# Mutating a nanobody against a tetratricopeptide repeat protein

The target is a tetratricopeptide repeat protein from Streptomyces lunaelactis.

Target sequence: MCEQRLGKEDGTTVLATGNLAGSLFGLGEYRTALTLYQDMHRRRRRASGENSLVTLHAEANIAITLHKLGDYEEARAINADLLPRFERAAGKDHSGTTLTRSRLVMNLRALGRDEEADEVHGGIPRF

Starting nanobody sequence: EVQLVESGGGVVQPGGSLRLSCVASRIEFPNPRFAWYRQTPGNQRDWLATIFLEELLYYADSVKGRFTVSRDNAKNTVYLQMNSLRPEDTALYYCRDRNEKYWGQGTLVTVSS

The predicted pose of the binder on its target:
Amino acid sequence: MCEQRLGKEDGTTVLATGNLAGSLFGLGEYRTALTLYQDMHRRRRRASGENSLVTLHAEANIAITLHKLGDYEEARAINADLLPRFERAAGKDHSGTTLTRSRLVMNLRALGRDEEADEVHGGIPRF
Amino acid sequence: EVQLVESGGGVVQPGGSLRLSCVASRIEFPNPRFAWYRQTPGNQRDWLATIFLEELLYYADSVKGRFTVSRDNAKNTVYLQMNSLRPEDTALYYCRDRNEKYWGQGTLVTVSS
Repeated sequence: MCEQRLGKEDGTTVLATGNLAGSLFGLGEYRTALTLYQDMHRRRRRASGENSLVTLHAEANIAITLHKLGDYEEARAINADLLPRFERAAGKDHSGTTLTRSRLVMNLRALGRDEEADEVHGGIPRF
Repeated sequence: EVQLVESGGGVVQPGGSLRLSCVASRIEFPNPRFAWYRQTPGNQRDWLATIFLEELLYYADSVKGRFTVSRDNAKNTVYLQMNSLRPEDTALYYCRDRNEKYWGQGTLVTVSS
């Protein structure tokens, strides 16, 4: 089976897998998309390391998909771990960081943990 | 018929330890998507931990630092090592392929003084 020989971390192969996963996600095929996003994450982690931006984005896609599947606490745990890693890798204002913060808020609200969600969001501006 | 068989539950004192096992039969293994859950009477099942790939692990806040997931692909087995057990850890414990809907019978853990 050609599946057993797909161990190399080819950038073209990773990009093609990501496009397919995104299309499946857009079609609502979340369980299949999740399998592909997990494979992308594995490949990017091996090629670029655990904390590279490409690896963090791949891991974020797993959490997004889990949220769509209703697995809110698991998605929250991933995003809570990702947020400080994005901050260290790219800074607080980077889009990956701000998106992860927003997704963590969404996870918490879906879980009914609104006080924690408000803390992550940064609270109400003072005036 | 695909079966996930949990074992290793029992009665233990607060502060004690147990190791649970989840053995998969007729499921394609290794499976990077196994997860542990628990359920108290009258409540929904709570996610505890997931193993992604051999190296990537996530835990619920309630068990982080106390519970450890591992697996042995040669034995088609996933483990949950539970340390520093508390009375609130009393529950039926389940393992599942996270992407499938199969549930085993669970294994009961009772933490009581």

All structures and binding effects described here are computed predictions rather than measurements.

## Round 1

What does Leu56Phe/Arg98Asp, in the binder's CDR2 and CDR3, do?

Result: Predicted affinity falls sharply, so the starting design remains the template, the best design so far. In the template, Leu56 rests against target His41, while Arg98 hydrogen-bonds to target Gln38 and forms a salt bridge with Glu74. The variant cannot be placed reliably on the target. Aspartate may be repelled by target Glu74, but the effects of the two mutations cannot be separated.

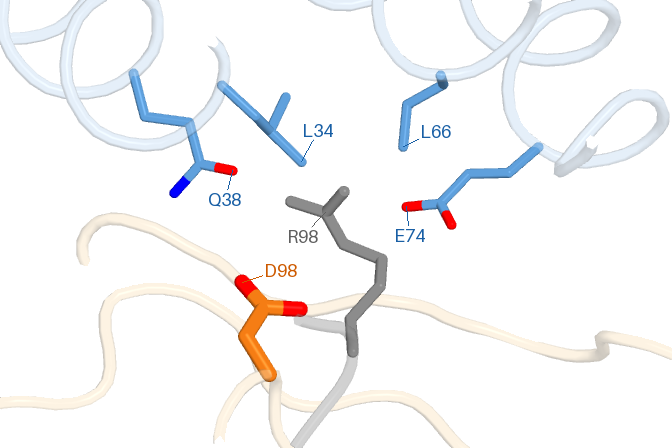
Arg98Asp is overlaid on the template's pose near target Gln38, Leu66 and Glu74, with the old side chain gray, the new one orange and target residues blue. The close-ups each come from a single predicted structure, whose polar contacts are dashed; the text counts only contacts that most of the models share.

## Round 2

How does Arg33Ser/Glu54Ser, in CDR1 and CDR2, fare?

Result: The variant is a better predicted binder and becomes the template. Ser33 hydrogen-bonds to target Gln38, which arginine only leaned against. Glu54 had no lasting partner, whereas Ser54 hydrogen-bonds to target His41, touches Arg42 and makes a backbone hydrogen bond with Arg45.

Binder Arg98 trades its bond to target Gln38 for a salt bridge with Asp71, and binder Glu55 loses its salt bridge with target Arg45. Small hydroxyl side chains seem to suit this polar helix face, though neither mutation can take sole credit.

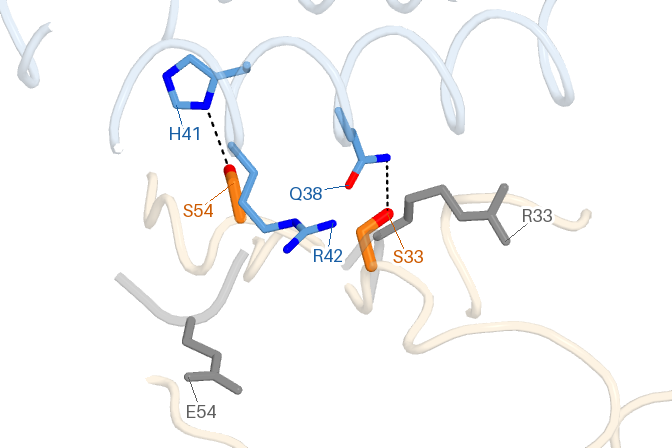
Arg33Ser/Glu54Ser is shown near target Gln38, His41 and Arg42, with the old binder overlaid on the new pose.

## Round 3

What follows from Tyr58Met in CDR2?

Result: The mutation is predicted to destabilize the complex greatly and is dropped. Tyr58 lies against target Ala77 and Ile78 and hydrogen-bonds to Glu59 and Asp81. Methionine keeps the nonpolar partners but loses the hydrogen bonds, suggesting that hydrophobic contact alone is insufficient here. New salt bridges from binder Glu55 to target Arg45 and Arg46 do not compensate.

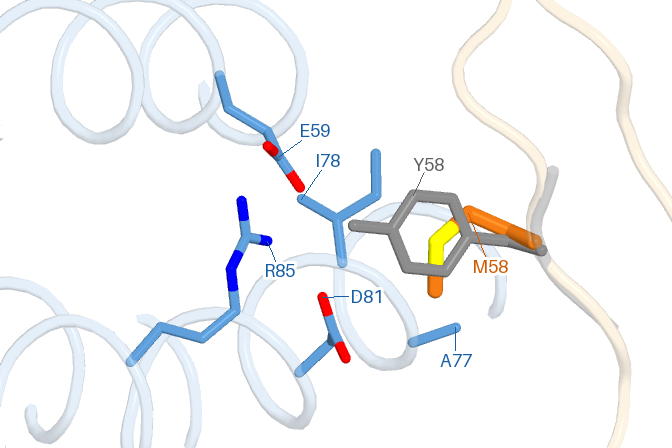
Tyr58Met is shown with target Glu59, Ala77, Ile78 and Asp81.

## Round 4

What is the effect of Tyr58Gly/Lys101Ala, in CDR2 and CDR3?

Result: Predicted affinity falls, and the template stays. Gly58 gives up tyrosine's hydrogen bonds and only grazes target Ala77. Ala101 loses lysine's contact with target Arg31, and binder Asn99 loses its hydrogen bond to target Thr35.

The penalty is smaller than for Tyr58Met. Reduced charge repulsion may soften it, since Lys101 is gone and binder Arg96 no longer sits near target Arg31.

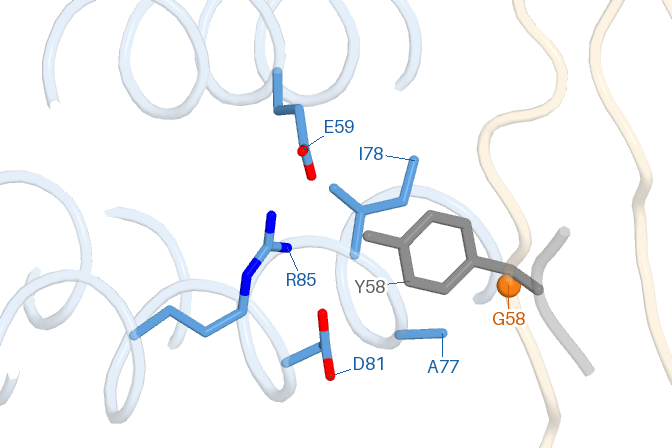
Tyr58Gly is shown with target Glu59, Ala77, Ile78 and Asp81.

## Round 5

How does Phe52Trp, in CDR2, compare with the template?

Result: Predicted affinity is about the same, and Phe52 is kept. Both rings contact target Gln38 and Ile62, but tryptophan reaches Leu34 in place of Ile78. Exchanging one hydrophobic neighbour for another appears to be an even trade.

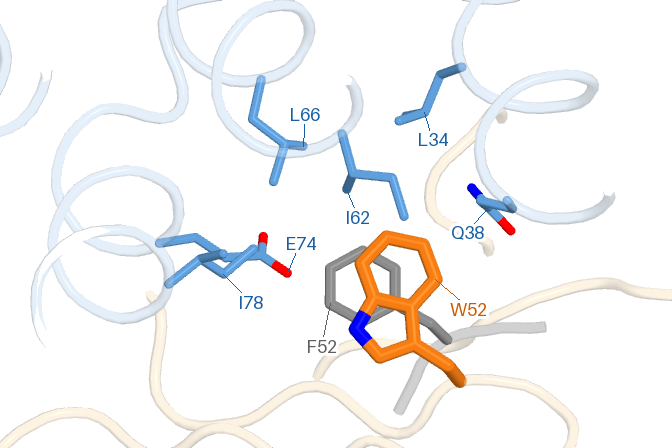
Phe52Trp is shown among target Leu34, Gln38, Ile62 and Ile78.

## Round 6

What does Lys101Asn do in CDR3?

Result: The mutation is expected to help and joins the template. Both side chains lie against target Arg31, so the contacts alone do not explain the gain. Plausibly, neutral asparagine keeps the contact without putting a positive charge beside the arginine.

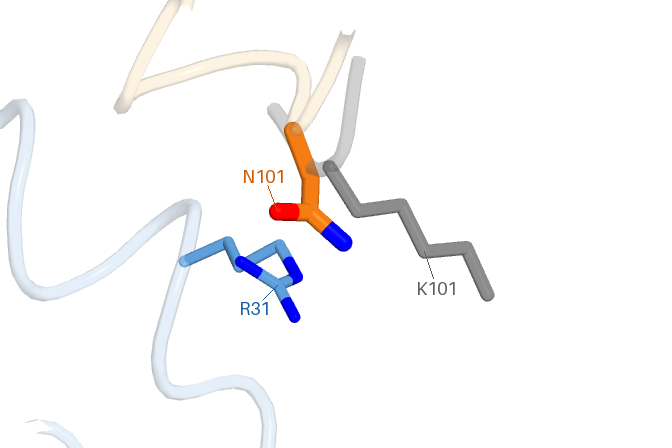
Lys101Asn is shown beside target Arg31.

## Round 7

How does the CDR3 pair Arg98Leu/Asn101Asp fare?

Result: This is a far poorer predicted binder and is set aside. In the template, Arg98 forms salt bridges with target Asp71 and Glu74, and Asn101 touches target Arg31. No dependable binding arrangement emerges for the variant. Leucine cannot form salt bridges, a likely cost, while the contribution of Asp101 is unknown.

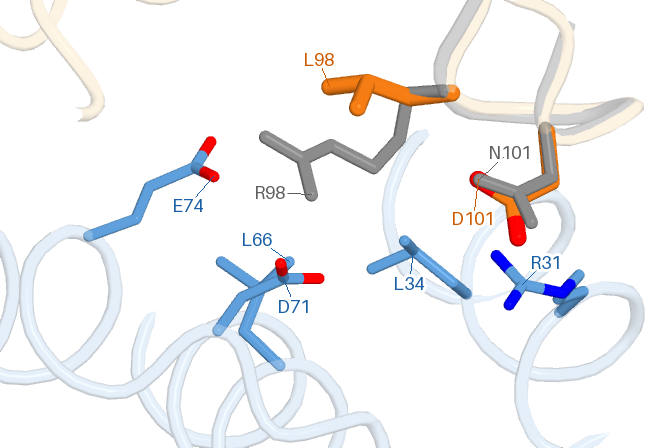
Arg98Leu/Asn101Asp is overlaid on the template's pose near target Arg31, Asp71 and Glu74.

## Round 8

What happens with Arg98Val alone?

Result: Predicted affinity falls, so Arg98 stays. Valine makes a backbone hydrogen bond with target Arg31 but forfeits the salt bridges to Asp71 and Glu74. Binder Leu53 also parts from target Gln38, and binder Asp61 from target Arg76. This single mutation supports the inference that the acidic patch favors a positive partner.

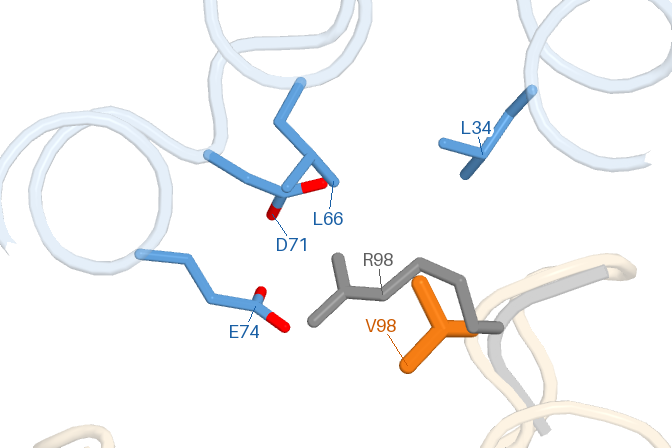
Arg98Val is shown with target Leu34, Leu66, Asp71 and Glu74.

## Round 9

What comes of Asn31Asp/Arg98Leu, in CDR1 and CDR3?

Result: The pair is expected to hurt badly and is not kept. Binder Asn31 has no persistent target contact in the template, and the variant's placement is too uncertain to interpret. Losing the Arg98 salt bridges probably contributes, but valine cost less at that position, so leucine's shape or the added aspartate may matter too.

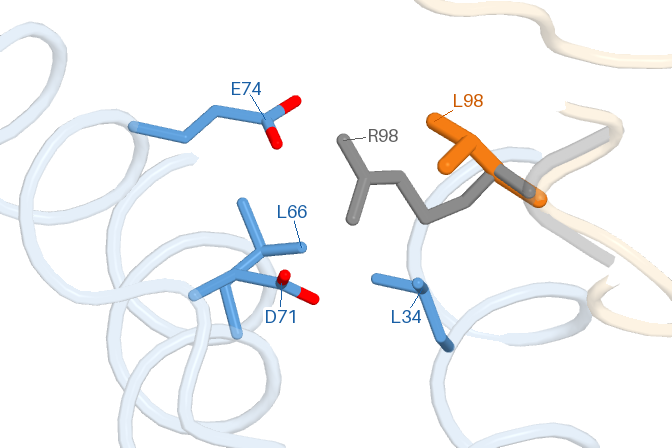
Arg98Leu is overlaid on the template's pose near target Asp71 and Glu74.

## Round 10

What is the effect of Phe52Leu in CDR2?

Result: Predicted binding is essentially unchanged, and the template stands. Phenylalanine contacts target Gln38, Ile62, Leu66 and Ile78, of which leucine retains only Ile62. Binder Leu56 also loses touch with target Glu59. An aromatic ring therefore seems dispensable at position 52.

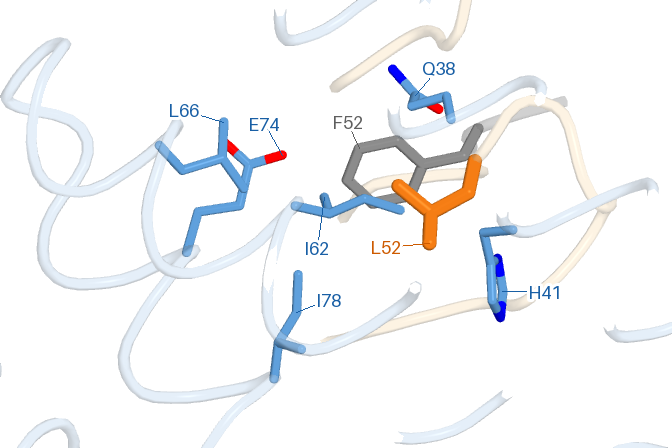
Phe52Leu is shown among target Gln38, Ile62, Leu66 and Ile78.

## Round 11

How does the CDR2 pair Leu53Phe/Tyr58Trp perform?

Result: Predicted affinity drops steeply, and neither mutation is kept. Phe53 preserves leucine's contacts with target Gln38 and Asp39 and adds Arg42. Trp58 still lies against target Ile78 and Asp81, but loses Ala77 and the hydrogen bonds to Glu59 and Asp81. Given round 3, the missing tyrosine hydroxyl is a likely cause, although Phe53 may share the blame.

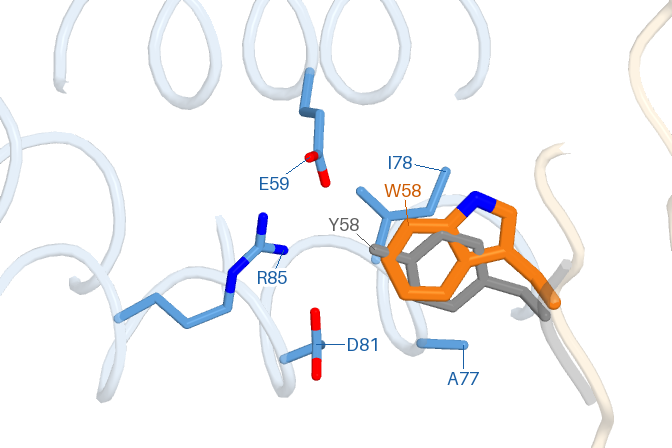
Tyr58Trp is shown with target Glu59, Ala77, Ile78 and Asp81.

## Round 12

What does Thr50Leu/Glu55Pro do in CDR2?

Result: The pair is predicted to destabilize the complex strongly, leaving the template as it is. Leu50 touches target Glu74 but cannot supply threonine's hydrogen bond to it. Pro55 meets target Arg45, whereas Glu55 had no stable partner.

Target Glu74 now pairs with binder Tyr37 and Arg96 instead of Thr50 and Arg98, and binder Tyr58 loses its bond to target Asp81. This rearranged network may be less favorable, and proline may also strain the loop.

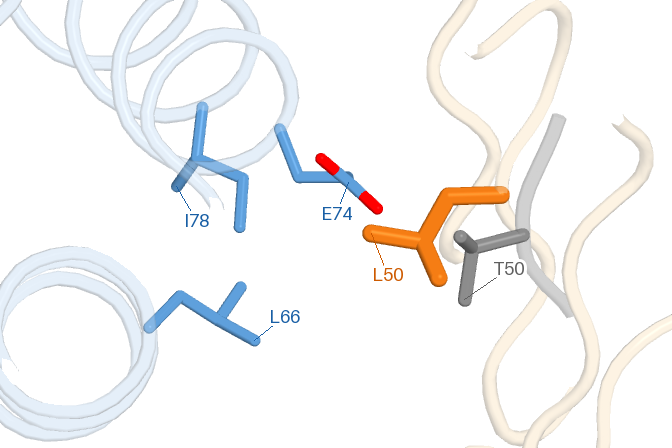
Thr50Leu is shown with target Leu66, Glu74 and Ile78.

## Round 13

What follows from Phe52Arg/Leu53Asn in CDR2?

Result: The variant is a poorer predicted binder and is dropped. Arg52 gains a salt bridge with target Glu59 and keeps Gln38 and Ile62, but loses Leu66 and Ile78. Asn53 touches target Arg42 instead of Gln38 and Asp39. Hydrogen bonds from binder Ser33 to target Gln38 and from binder Tyr58 to target Asp81 disappear. The new charge pair apparently cannot repay these losses.

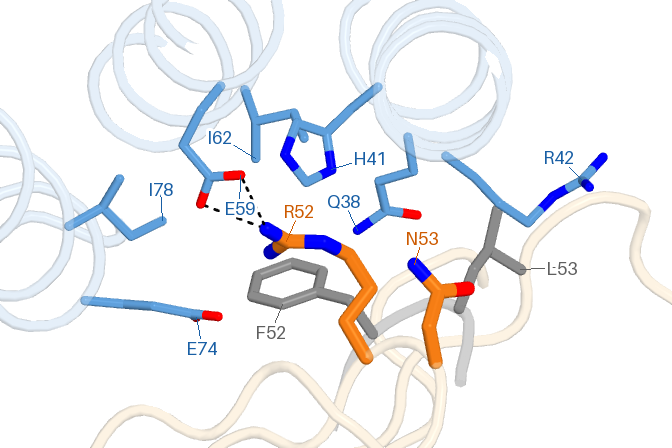
Phe52Arg/Leu53Asn is shown with target Gln38, Arg42, Glu59 and Ile62.

## Round 14

What happens with Thr50Ile alone?

Result: Predicted affinity falls sharply, so Thr50 stays. Isoleucine is branched like threonine but lacks the hydroxyl, and it holds no lasting contact with target Glu74 or any other target residue. As in round 12, Glu74 gains a bond to binder Tyr37 and loses its salt bridge with binder Arg98. Threonine's hydrogen bond probably helps position the glutamate for that bridge.

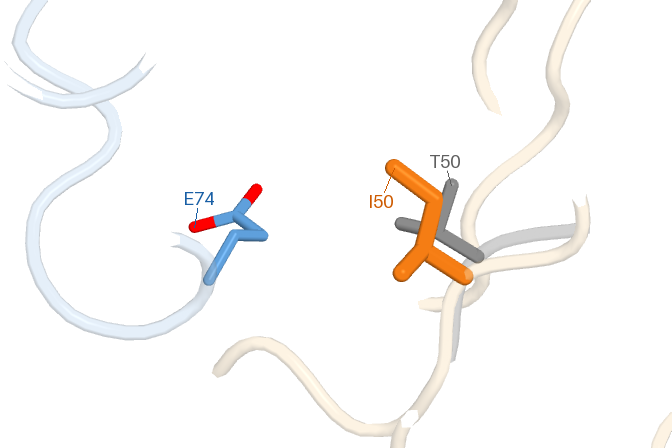
Thr50Ile is shown beside target Glu74.

## Round 15

How does Tyr58Leu/Arg98Ser, in CDR2 and CDR3, fare?

Result: This is a much poorer predicted binder, and the template is retained. The modelled complex is too uncertain to assign contacts. Leucine cannot reproduce the Tyr58 hydrogen bonds to target Glu59 and Asp81, nor serine the Arg98 salt bridges to target Asp71 and Glu74, so both mutations probably contribute.

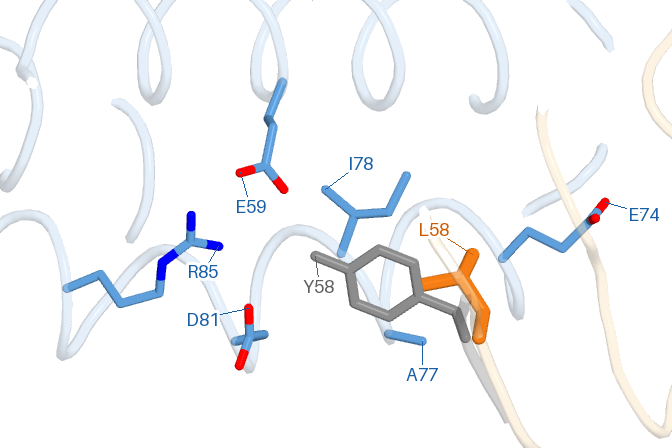
Tyr58Leu is shown with target Glu59, Ala77, Ile78 and Asp81.

## Round 16

What is the effect of Phe52Leu/Leu56Ala in CDR2?

Result: Predicted affinity rises, and the variant becomes the template. Leu52 again contacts only target Ile62. Leu56 lay against target His41 and Glu59, whereas alanine just brushes His41 and Arg45. Binder Ser54 now settles against target His41, while binder Tyr58 loses its hydrogen bond to target Asp81.

Because Phe52Leu alone was neutral on the same template, the gain points to Leu56Ala, at least alongside Leu52. The smaller side chain may let the loop sit more comfortably against the helix.

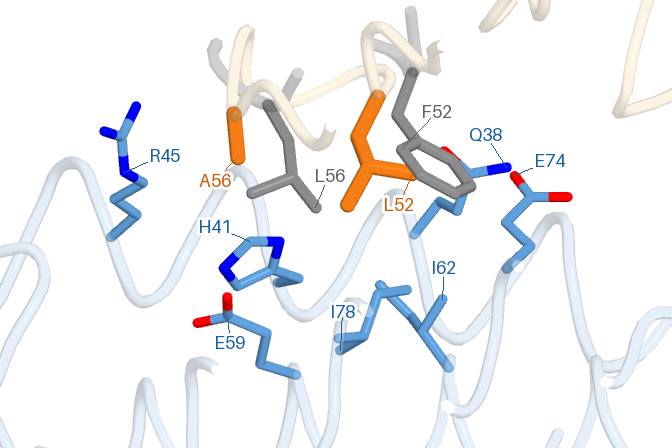
Phe52Leu/Leu56Ala is shown with target His41, Arg45, Glu59 and Ile62.

## The final design

The best design comes from round 16 and carries Arg33Ser/Phe52Leu/Glu54Ser/Leu56Ala/Lys101Asn. It is a far better predicted binder than the starting nanobody, and its interface is modelled with confidence.

Final sequence: EVQLVESGGGVVQPGGSLRLSCVASRIEFPNPSFAWYRQTPGNQRDWLATILLSEALYYADSVKGRFTVSRDNAKNTVYLQMNSLRPEDTALYYCRDRNENYWGQGTLVTVSS

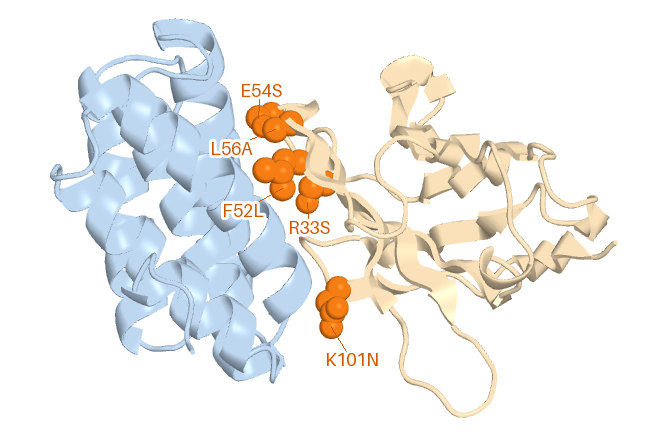
The final complex is shown with the target pale blue, the binder pale orange and the side chains that differ from the start as orange spheres.

## What this target wants from a binder

The predictions favor specific partners for the target's acidic residues: the binder's Thr50 hydroxyl for Glu74, its positive Arg98 for Asp71 and Glu74, and its Tyr58 for Glu59, with the ring against target Ala77 and Ile78. The tyrosine's hydrogen bond to target Asp81 appears expendable, since the best design lacks it.

Along the target helix from Gln38 to Arg45, the predictions favor small binder residues: serines at 33 and 54, tested only together, and alanine at 56. Binder position 52 accepts phenylalanine, tryptophan or leucine against target Ile62, and position 101 does better with neutral asparagine than with lysine beside target Arg31. Binder Trp47 and Asn99 also contact the target but are never varied, and Leu53 is changed only in pairs.

The predictions argue against aliphatic replacements for Thr50, replacing Tyr58, removing the charge at 98, and making 52 and 53 polar together. Extra contact is no guarantee of a gain: variants with new salt bridges can lose predicted affinity, while one with smaller side chains can gain it.